# Designing a minibinder for pectate lyase from Chitinophaga sp. CF418

Target sequence: MGDGSQAEDQKPIFRLENGAVLKNVKIGAPGCDGVHVYGNATLENVQWPDVGEDAMTLKSKGTVTLTNCVAQKAYDKILQINADGTIILNNFKATTFGKVLRTNGSGQYAVTVTINGGTFSGGTNIVCTESVNLRVRYRNITTSSVTKLWEVPNSSQVSTY

Starting binder sequence: MSFTIEAPEGRIDVEETAPGVFRIAVRVGDRVLEYELEVSDPAAALRVVADSAQDQFRALKRQ

Computed backbone of the complex, before any changes:
């Protein structure tokens, strides 16, 4: 299972669990440190001015709500999904990014992504997944210079609400 | 409620500012990481702080 050496080299700055609400923090530059979530959590007014690789990773099944969060300069992805779950973005701002949300490898994770308001500028994808079991619903988003908003197996996986 | 966690790497000050709302300050030398947690009870706050402490100390040392 685990490779302890690899886990230590990619340690987060926050490990959230049990429905914890993390509020009002700027996770600084260099931004190679992120947030790992085990189960349920809420992030409110969390800023990553220089994400680097991953701003947040879902490590075990749960619901994560991000409200008024800002992420910038994500070389690859902002939100990494390594488990089944529900991701809710409320007024999310992303600039200069690869992907806002990406599922791990070819995993067929059952994920519901709700986007309730957001601004997405300068990136490749808002959602990128190989999972046919992921669903996106969105409203009230503003996009500019995003190559392909939804890189998903079937366009029916994405809807407005 | 308030308390301090002291370790060779640094210290963490935890203050409950309202029921279930905590302000945390992690300090390594002159560097500080401040954040807030809302949790169901004080034990949950301690768990988040304890699970994250070494990573936060290391992150501050790299700054």
């Amino acid at each position: 299972m685990g490779d302890g050496s690899q886990a230590e080299d990619q340690k987060p700055i926050f490990r959230l669990e049990n429905g914890a609400v993390l509020k009002n923090v700027k996770i600084g530059a260099p931004g190679c440190d992120g947030v790992h979530v085990y189960g349920n959590a809420t992030l409110e007014n969390v800023q990553w001015p220089d994400v680097g690789e991953d701003a947040m990773t879902l490590k075990s099944k749960g619901t994560v709500t991000l409200t008024n969060c800002v992420a910038q300069k994500a070389y690859d992805k902002i939100l990494q999904i390594n488990a089944d779950g529900t991701i809710i973005l409320n007024n999310f701002k992303a600039t200069t990014f690869g992907k806002v949300l990406r599922t791990n490898g070819s995993g067929q994770y059952a994920v519901t992504v709700t986007i309730n308001g957001g601004t997405f500028s300068g990136g490749t994808n808002i959602v990128c997944t190989e999972s046919v079991n992921l669903r996106v619903r969105y409203r009230n988003i503003t996009t500019s210079s995003v190559t392909k908003l939804w890189e998903v197996p079937n366009s029916s996986q994405v809807s407005t609400y | 409620m308030s308390f301090t966690i002291e370790a060779p790497e640094g210290r963490i000050d935890v203050e409950e500012t309202a029921p279930g709302v905590f302000r945390i300050a992690v300090r390594v030398g002159d560097r500080v990481l401040e954040y807030e947690l809302e949790v169901s009870d004080p034990a949950a706050a301690l768990r988040v702080v304890a699970d994250s402490a070494q990573d936060q100390f290391r992150a501050l040392k790299r700054q």

All structures here, and all verdicts on binding, come from computation rather than measurement.

## The binder's fourth strand and first helix

The starting binder is the first template for mutation, and its E34 only grazes target N24 and V25. Is E34S good or bad for predicted binding? Neither. Serine grazes the same residues, suggesting that this side chain matters little. The template keeps E34.

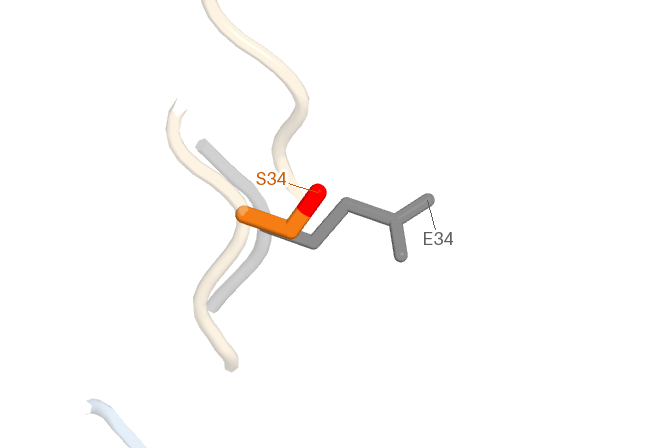
Close-up of E34S, with the old side chain gray and the new one orange; target residues, blue in other close-ups, are too distant to be drawn. These views use one predicted model apiece and draw its polar contacts as dashes; the text goes by what most predictions agree on, which may be fewer bonds.

Binder E38 pairs backbones with target V21, rests against V21 and K23, and forms a salt bridge with K23. Does E38A compromise predicted recognition? Yes, and E38 stays. No reliable pose emerges, perhaps because alanine supplies neither the reach nor the charge to engage the lysine.

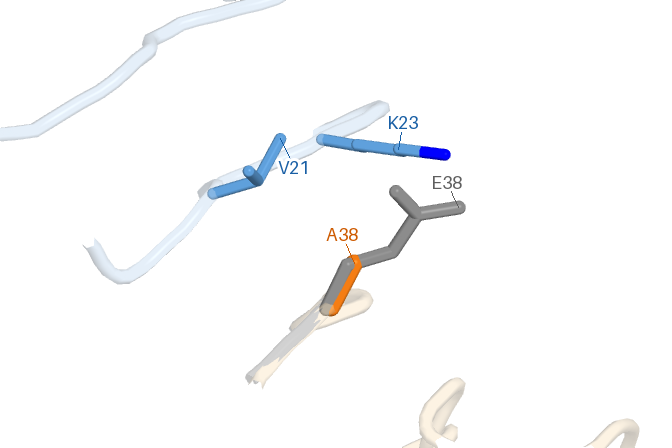
E38A with target V21 and K23.

On the helix, D55 lies against target K11 and P12 and forms a salt bridge with R15. What is the expected outcome of D55N? Probably much improved binding, and this mutant becomes the template. Asparagine keeps the packing and hydrogen-bonds to the P12 backbone. Its amide can donate a hydrogen bond, unlike a carboxylate, which seems to outweigh losing the salt bridge. Binder R58 also leaves target K11, and binder R62 loses its salt bridge with target D33.

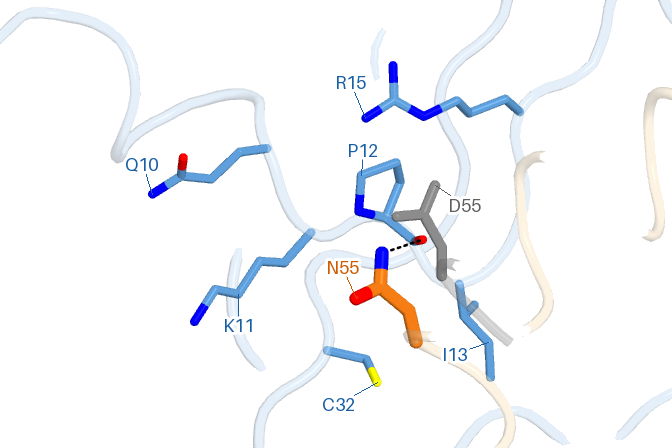
D55N with nearby target residues, including K11, P12 and R15.

Binder E36 pairs backbones with target K23, packs against it and hydrogen-bonds to N24. Is E36Y tolerated? No, predicted affinity falls sharply, so E36 stays. The mutant has no trustworthy pose; an aromatic ring may be a poor substitute for glutamate at this polar site.

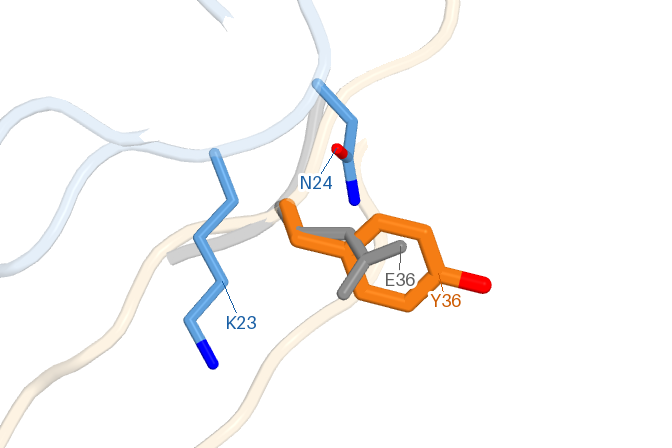
E36Y laid onto the template's pose, with target K23 and N24.

## Along the helix

Binder V48 brushes target R15 and L16. Following V48W, how does the binder compare with the template? It is predicted to bind far worse and is dropped. Tryptophan reaches target F14 and hydrogen-bonds to the R15 backbone, but binder S52 loses its own bond there and binder L37 leaves target L22. The large ring probably displaces useful neighbours.

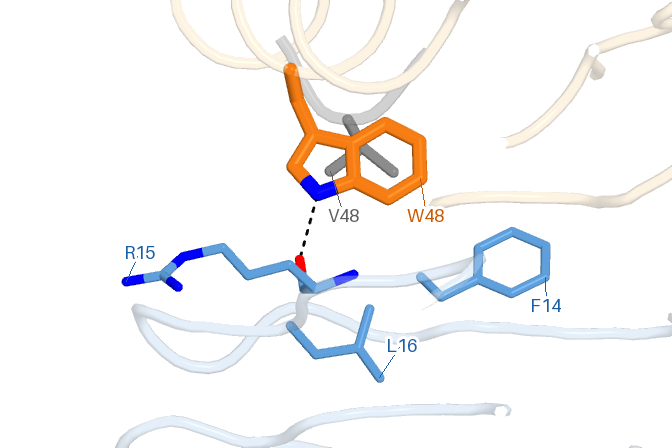
V48W with target F14, R15 and L16.

Binder A59 sits against target I13. Is A59T good or bad for predicted binding? Bad, so alanine stays. Threonine still touches I13, while binder R62 loses a hydrogen bond to the target G31 backbone. Binder D51 and N55 gain polar contacts, so the cause is unclear, though a branched side chain may fit less comfortably.

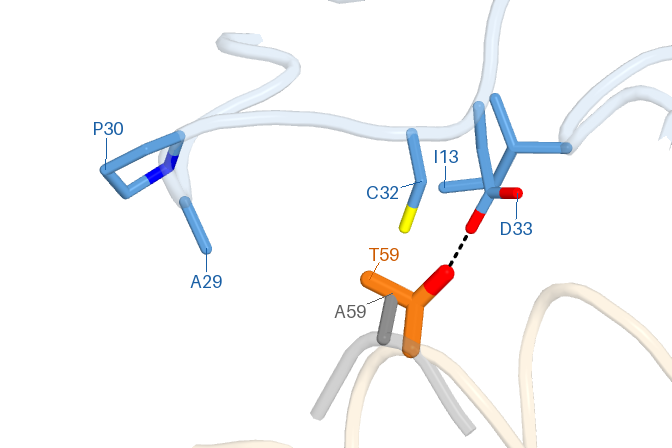
A59T with nearby target residues, including I13 and A29.

Binder V48 skims the target, and S52 hydrogen-bonds to the backbone of target R15. Does V48I/S52N compromise predicted recognition? No, recognition improves, and both mutations enter the template. I48 just reaches target A20, while N52 keeps the backbone bond and adds packing against F14 and R15. Binder V39 and R62 lose contacts. The closer fit of N52 could explain the gain, but neither mutation is tested alone.

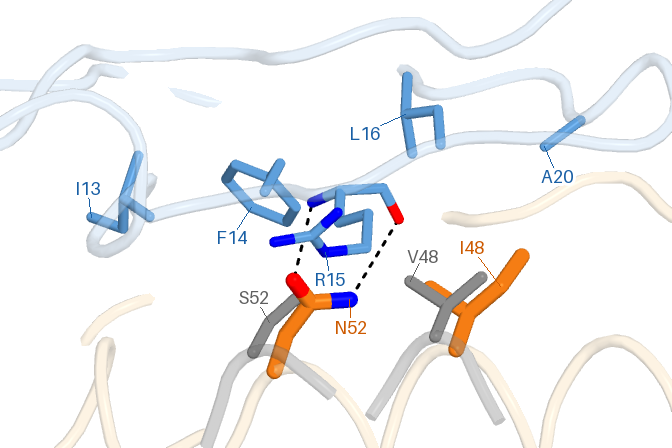
V48I/S52N with nearby target residues, including F14, R15 and A20.

Binder N55 touches target K11 and hydrogen-bonds to the P12 backbone. What is the expected outcome of N55Q? Probably diminished binding, so N55 remains. Glutamine packs against K11 and I13 but misses the P12 bond, and binder L33 leaves I13. An extra methylene apparently puts the amide out of position.

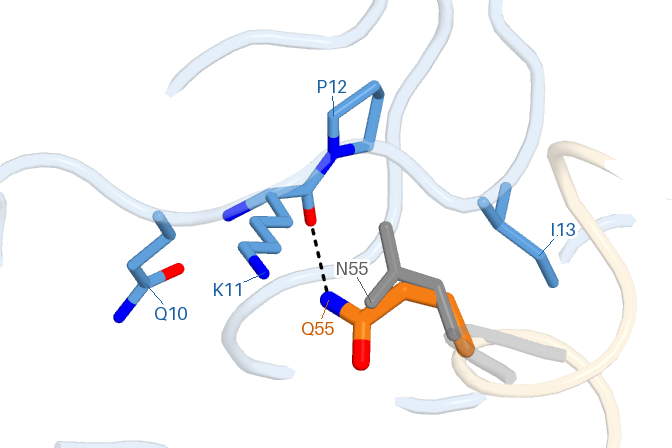
N55Q with target Q10, K11, P12 and I13.

Binder Q56 packs against target I13 and hydrogen-bonds to its backbone. Is Q56M tolerated? No, much of the predicted affinity is lost, and Q56 stays. Methionine contacts target F14 instead, and binder N55 shifts its bond from P12 to I13. Removing the glutamine amide seems to upset an arrangement that new hydrophobic contacts cannot replace.

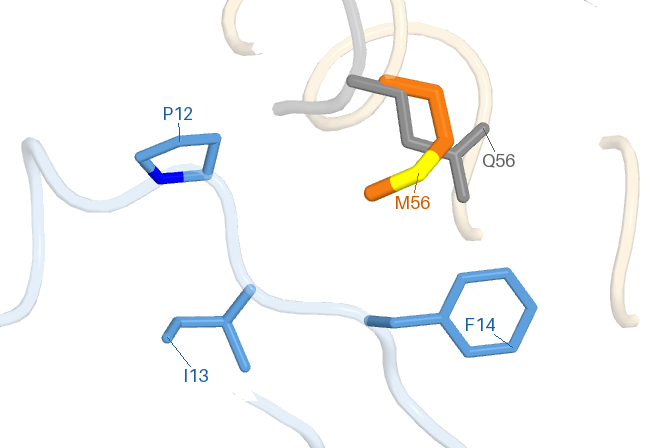
Q56M with target P12, I13 and F14.

## The strand's leucines and the helix's polar face

Binder L33 rests on target I13 and F14, and L37 on target L22. Following L33R/L37R, how does the binder compare with the template? It is predicted to bind far worse, and both leucines stay. No dependable pose is found. Placing charges against hydrophobic residues is probably costly, although either arginine could be responsible.

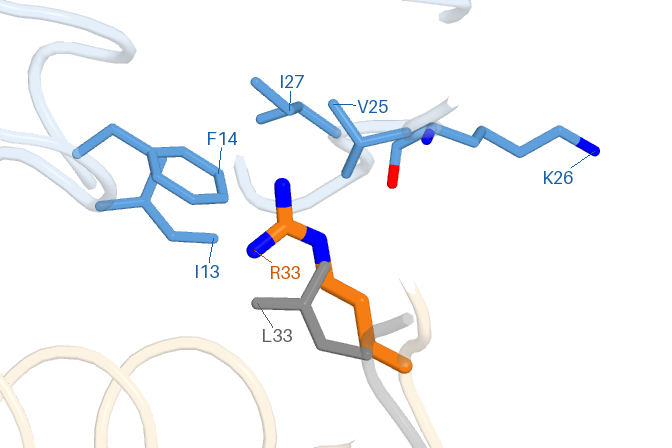
L33R from the double mutant, laid onto the template's pose near target I13, F14 and V25.

Binder N55 bonds to the target P12 backbone, while the terminal Q63 hardly touches target G28. Is N55W/Q63S good or bad for predicted binding? Very bad, and neither mutation is kept. W55 packs against K11 and P12 without the hydrogen bond, and S63 makes no lasting contact. The missing bond is a plausible cause, but the two effects cannot be separated.

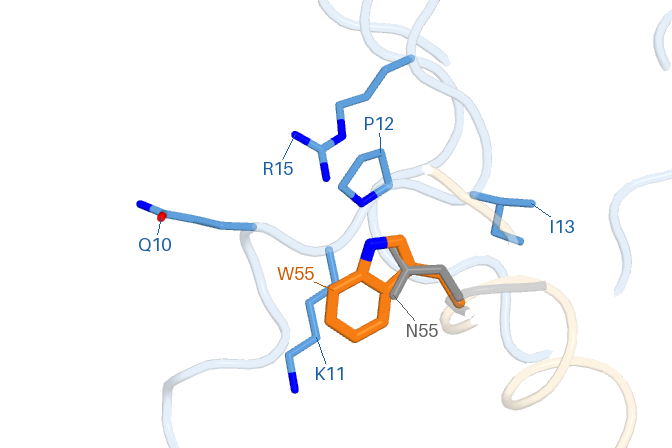
N55W with nearby target residues, including K11, P12 and I13.

Binder N55 and Q56 hydrogen-bond to the backbones of target P12 and I13, respectively. Does N55S/Q56S compromise predicted recognition? Yes, severely, so both amides remain. S55 touches P12 but bonds to I13, and S56 only brushes F14. Binder L33 and N52 also lose some packing. Together, the serines seem too short to hold both backbone sites.

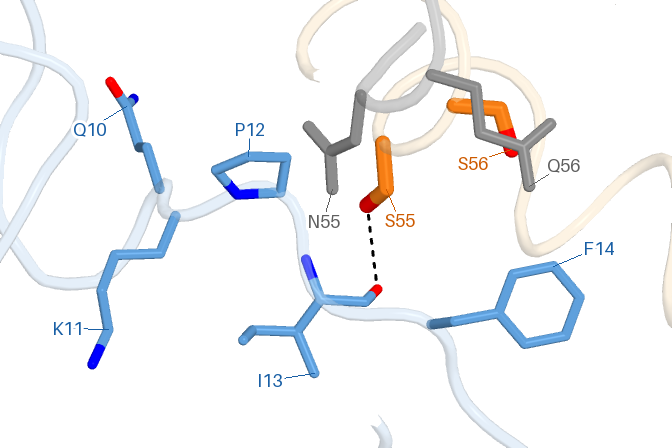
N55S/Q56S with nearby target residues, including P12, I13 and F14.

Binder N55 still meets target K11 and the P12 backbone. What is the expected outcome of reverting it with N55D? Probably much diminished binding, and the template keeps N55. The salt bridge with target R15 returns, but the P12 bond disappears. This supports the inference that the backbone bond is worth more here than the charge pair.

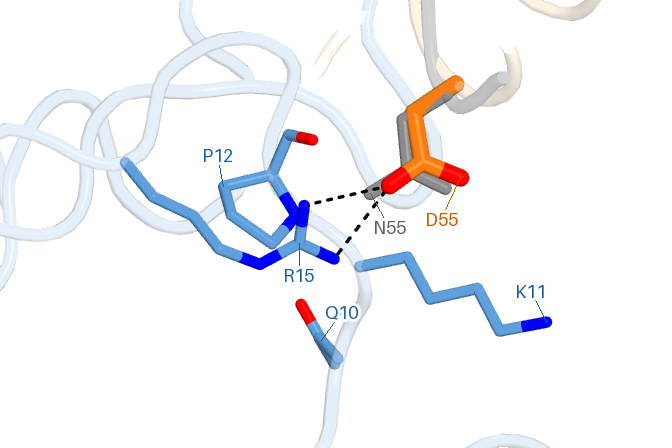
N55D with target Q10, K11, P12 and R15.

## The strand and its adjoining loop

Binder E38 lies along target V21 and pairs its charge with K23. Is E38Y tolerated? No, predicted affinity drops steeply, and E38 stays. As with alanine, the pose is uncertain, suggesting that bulk cannot stand in for the negative charge.

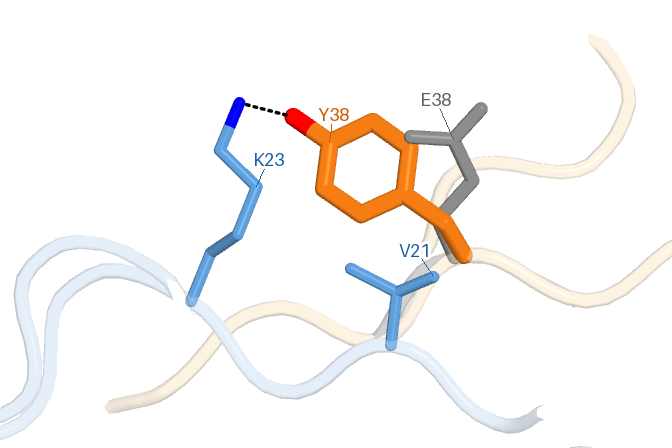
E38Y with target V21 and K23.

Binder L37 contacts target L22, next to the E38 salt bridge with target K23. Following L37I/E38Q, how does the binder compare with the template? It is predicted to bind far worse and is set aside. I37 only skims V21 and L22. Q38 preserves the backbone pairing and packing but offers K23 a neutral hydrogen bond. Looser packing, the lost charge or both may be responsible.

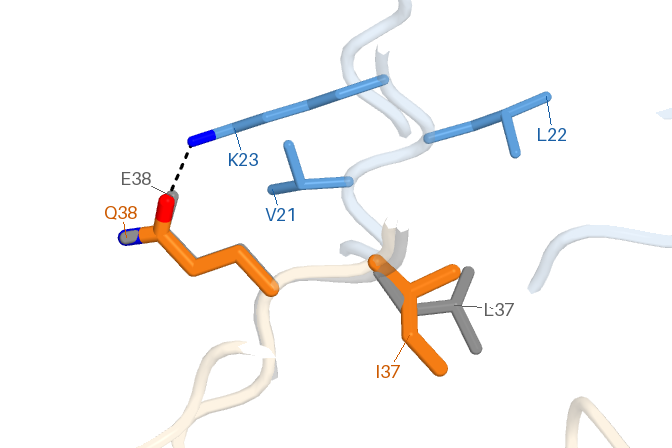
L37I/E38Q with target V21, L22 and K23.

In the loop, binder V39 now has no persistent contact with the target. Is V39G good or bad for predicted binding? Good, and this mutant becomes the template. Glycine makes no steady contact either, so contacts do not explain the gain; added backbone freedom is one possibility.

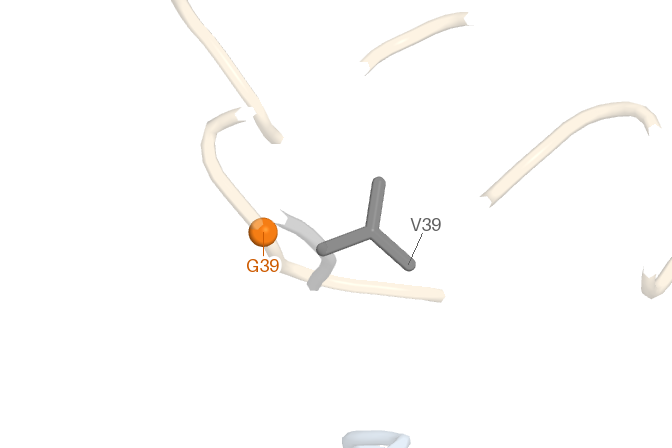
V39G, with no target residue near enough to be drawn.

Binder E36 pairs backbones with target K23, packs against K23 and N24, and hydrogen-bonds to N24. Does E36N compromise predicted recognition? Yes, severely, so E36 stays. No convincing pose results. Since both asparagine and tyrosine fare badly, the site may need glutamate's reach, its charge or both.

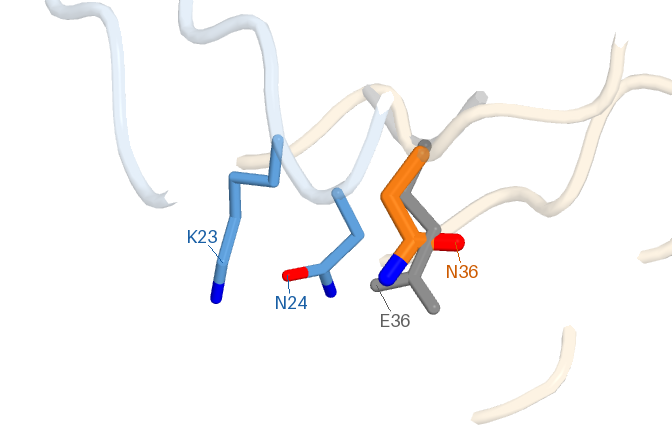
E36N laid onto the template's pose, with target K23 and N24.

Binder Y35 covers target F14, L22 and V25, while E36 engages target K23 and N24. What is the expected outcome of Y35E/E36F? Probably much diminished binding, and the template is unchanged. The pose cannot be trusted. The mutant would direct a charge at hydrophobic residues and a ring at polar ones, and either mismatch could be costly.

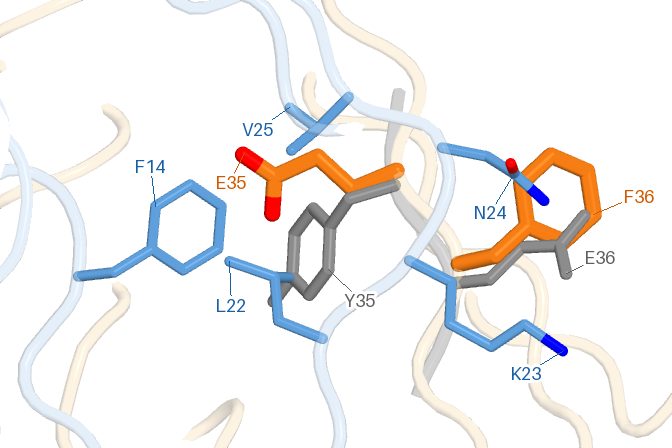
Y35E/E36F laid onto the template's pose, with target F14, L22, K23, N24 and V25.

## The whole interface

The best design carries V39G/V48I/S52N/D55N. It has a confidently modelled interface and is predicted to bind far better than the starting binder.

Final binder sequence: MSFTIEAPEGRIDVEETAPGVFRIAVRVGDRVLEYELEGSDPAAALRIVADNAQNQFRALKRQ

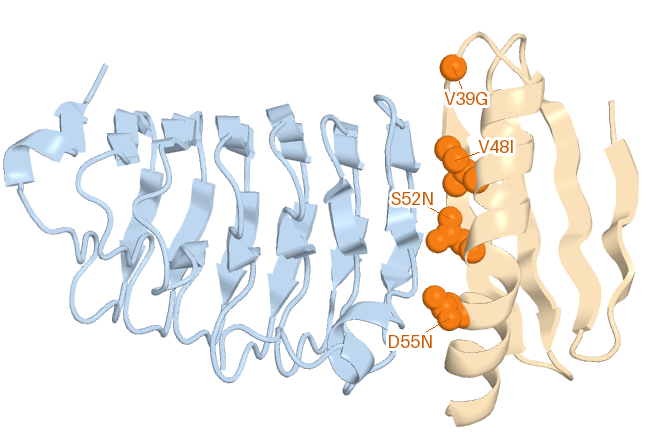
The final complex, with the target pale blue, the binder pale orange and side chains that differ from the start as orange spheres.

The predictions favor a binder strand that pairs with the backbones of target V21 and K23 and alternates hydrophobic and acidic side chains. Binder L33, Y35 and L37 cover target I13, F14, L22 and V25, though these three are changed only in double mutants. Binder E36 and E38 engage target N24 and K23, and no tested replacement matches glutamate.

On the helix, the predictions favor amides that reach the target's backbone: binder N52 to R15, N55 to P12 and Q56 to I13. The evidence is clearest for N55. Small A59 suits target I13, isoleucine is acceptable at binder position 48 alongside N52, and glycine is preferred to valine at 39.

The changes to avoid are charges on the strand's hydrophobic face, loss of either key glutamate, tryptophan at 48, and any substitution at 55 or 56 that gives up a backbone hydrogen bond, even in exchange for a salt bridge or new packing.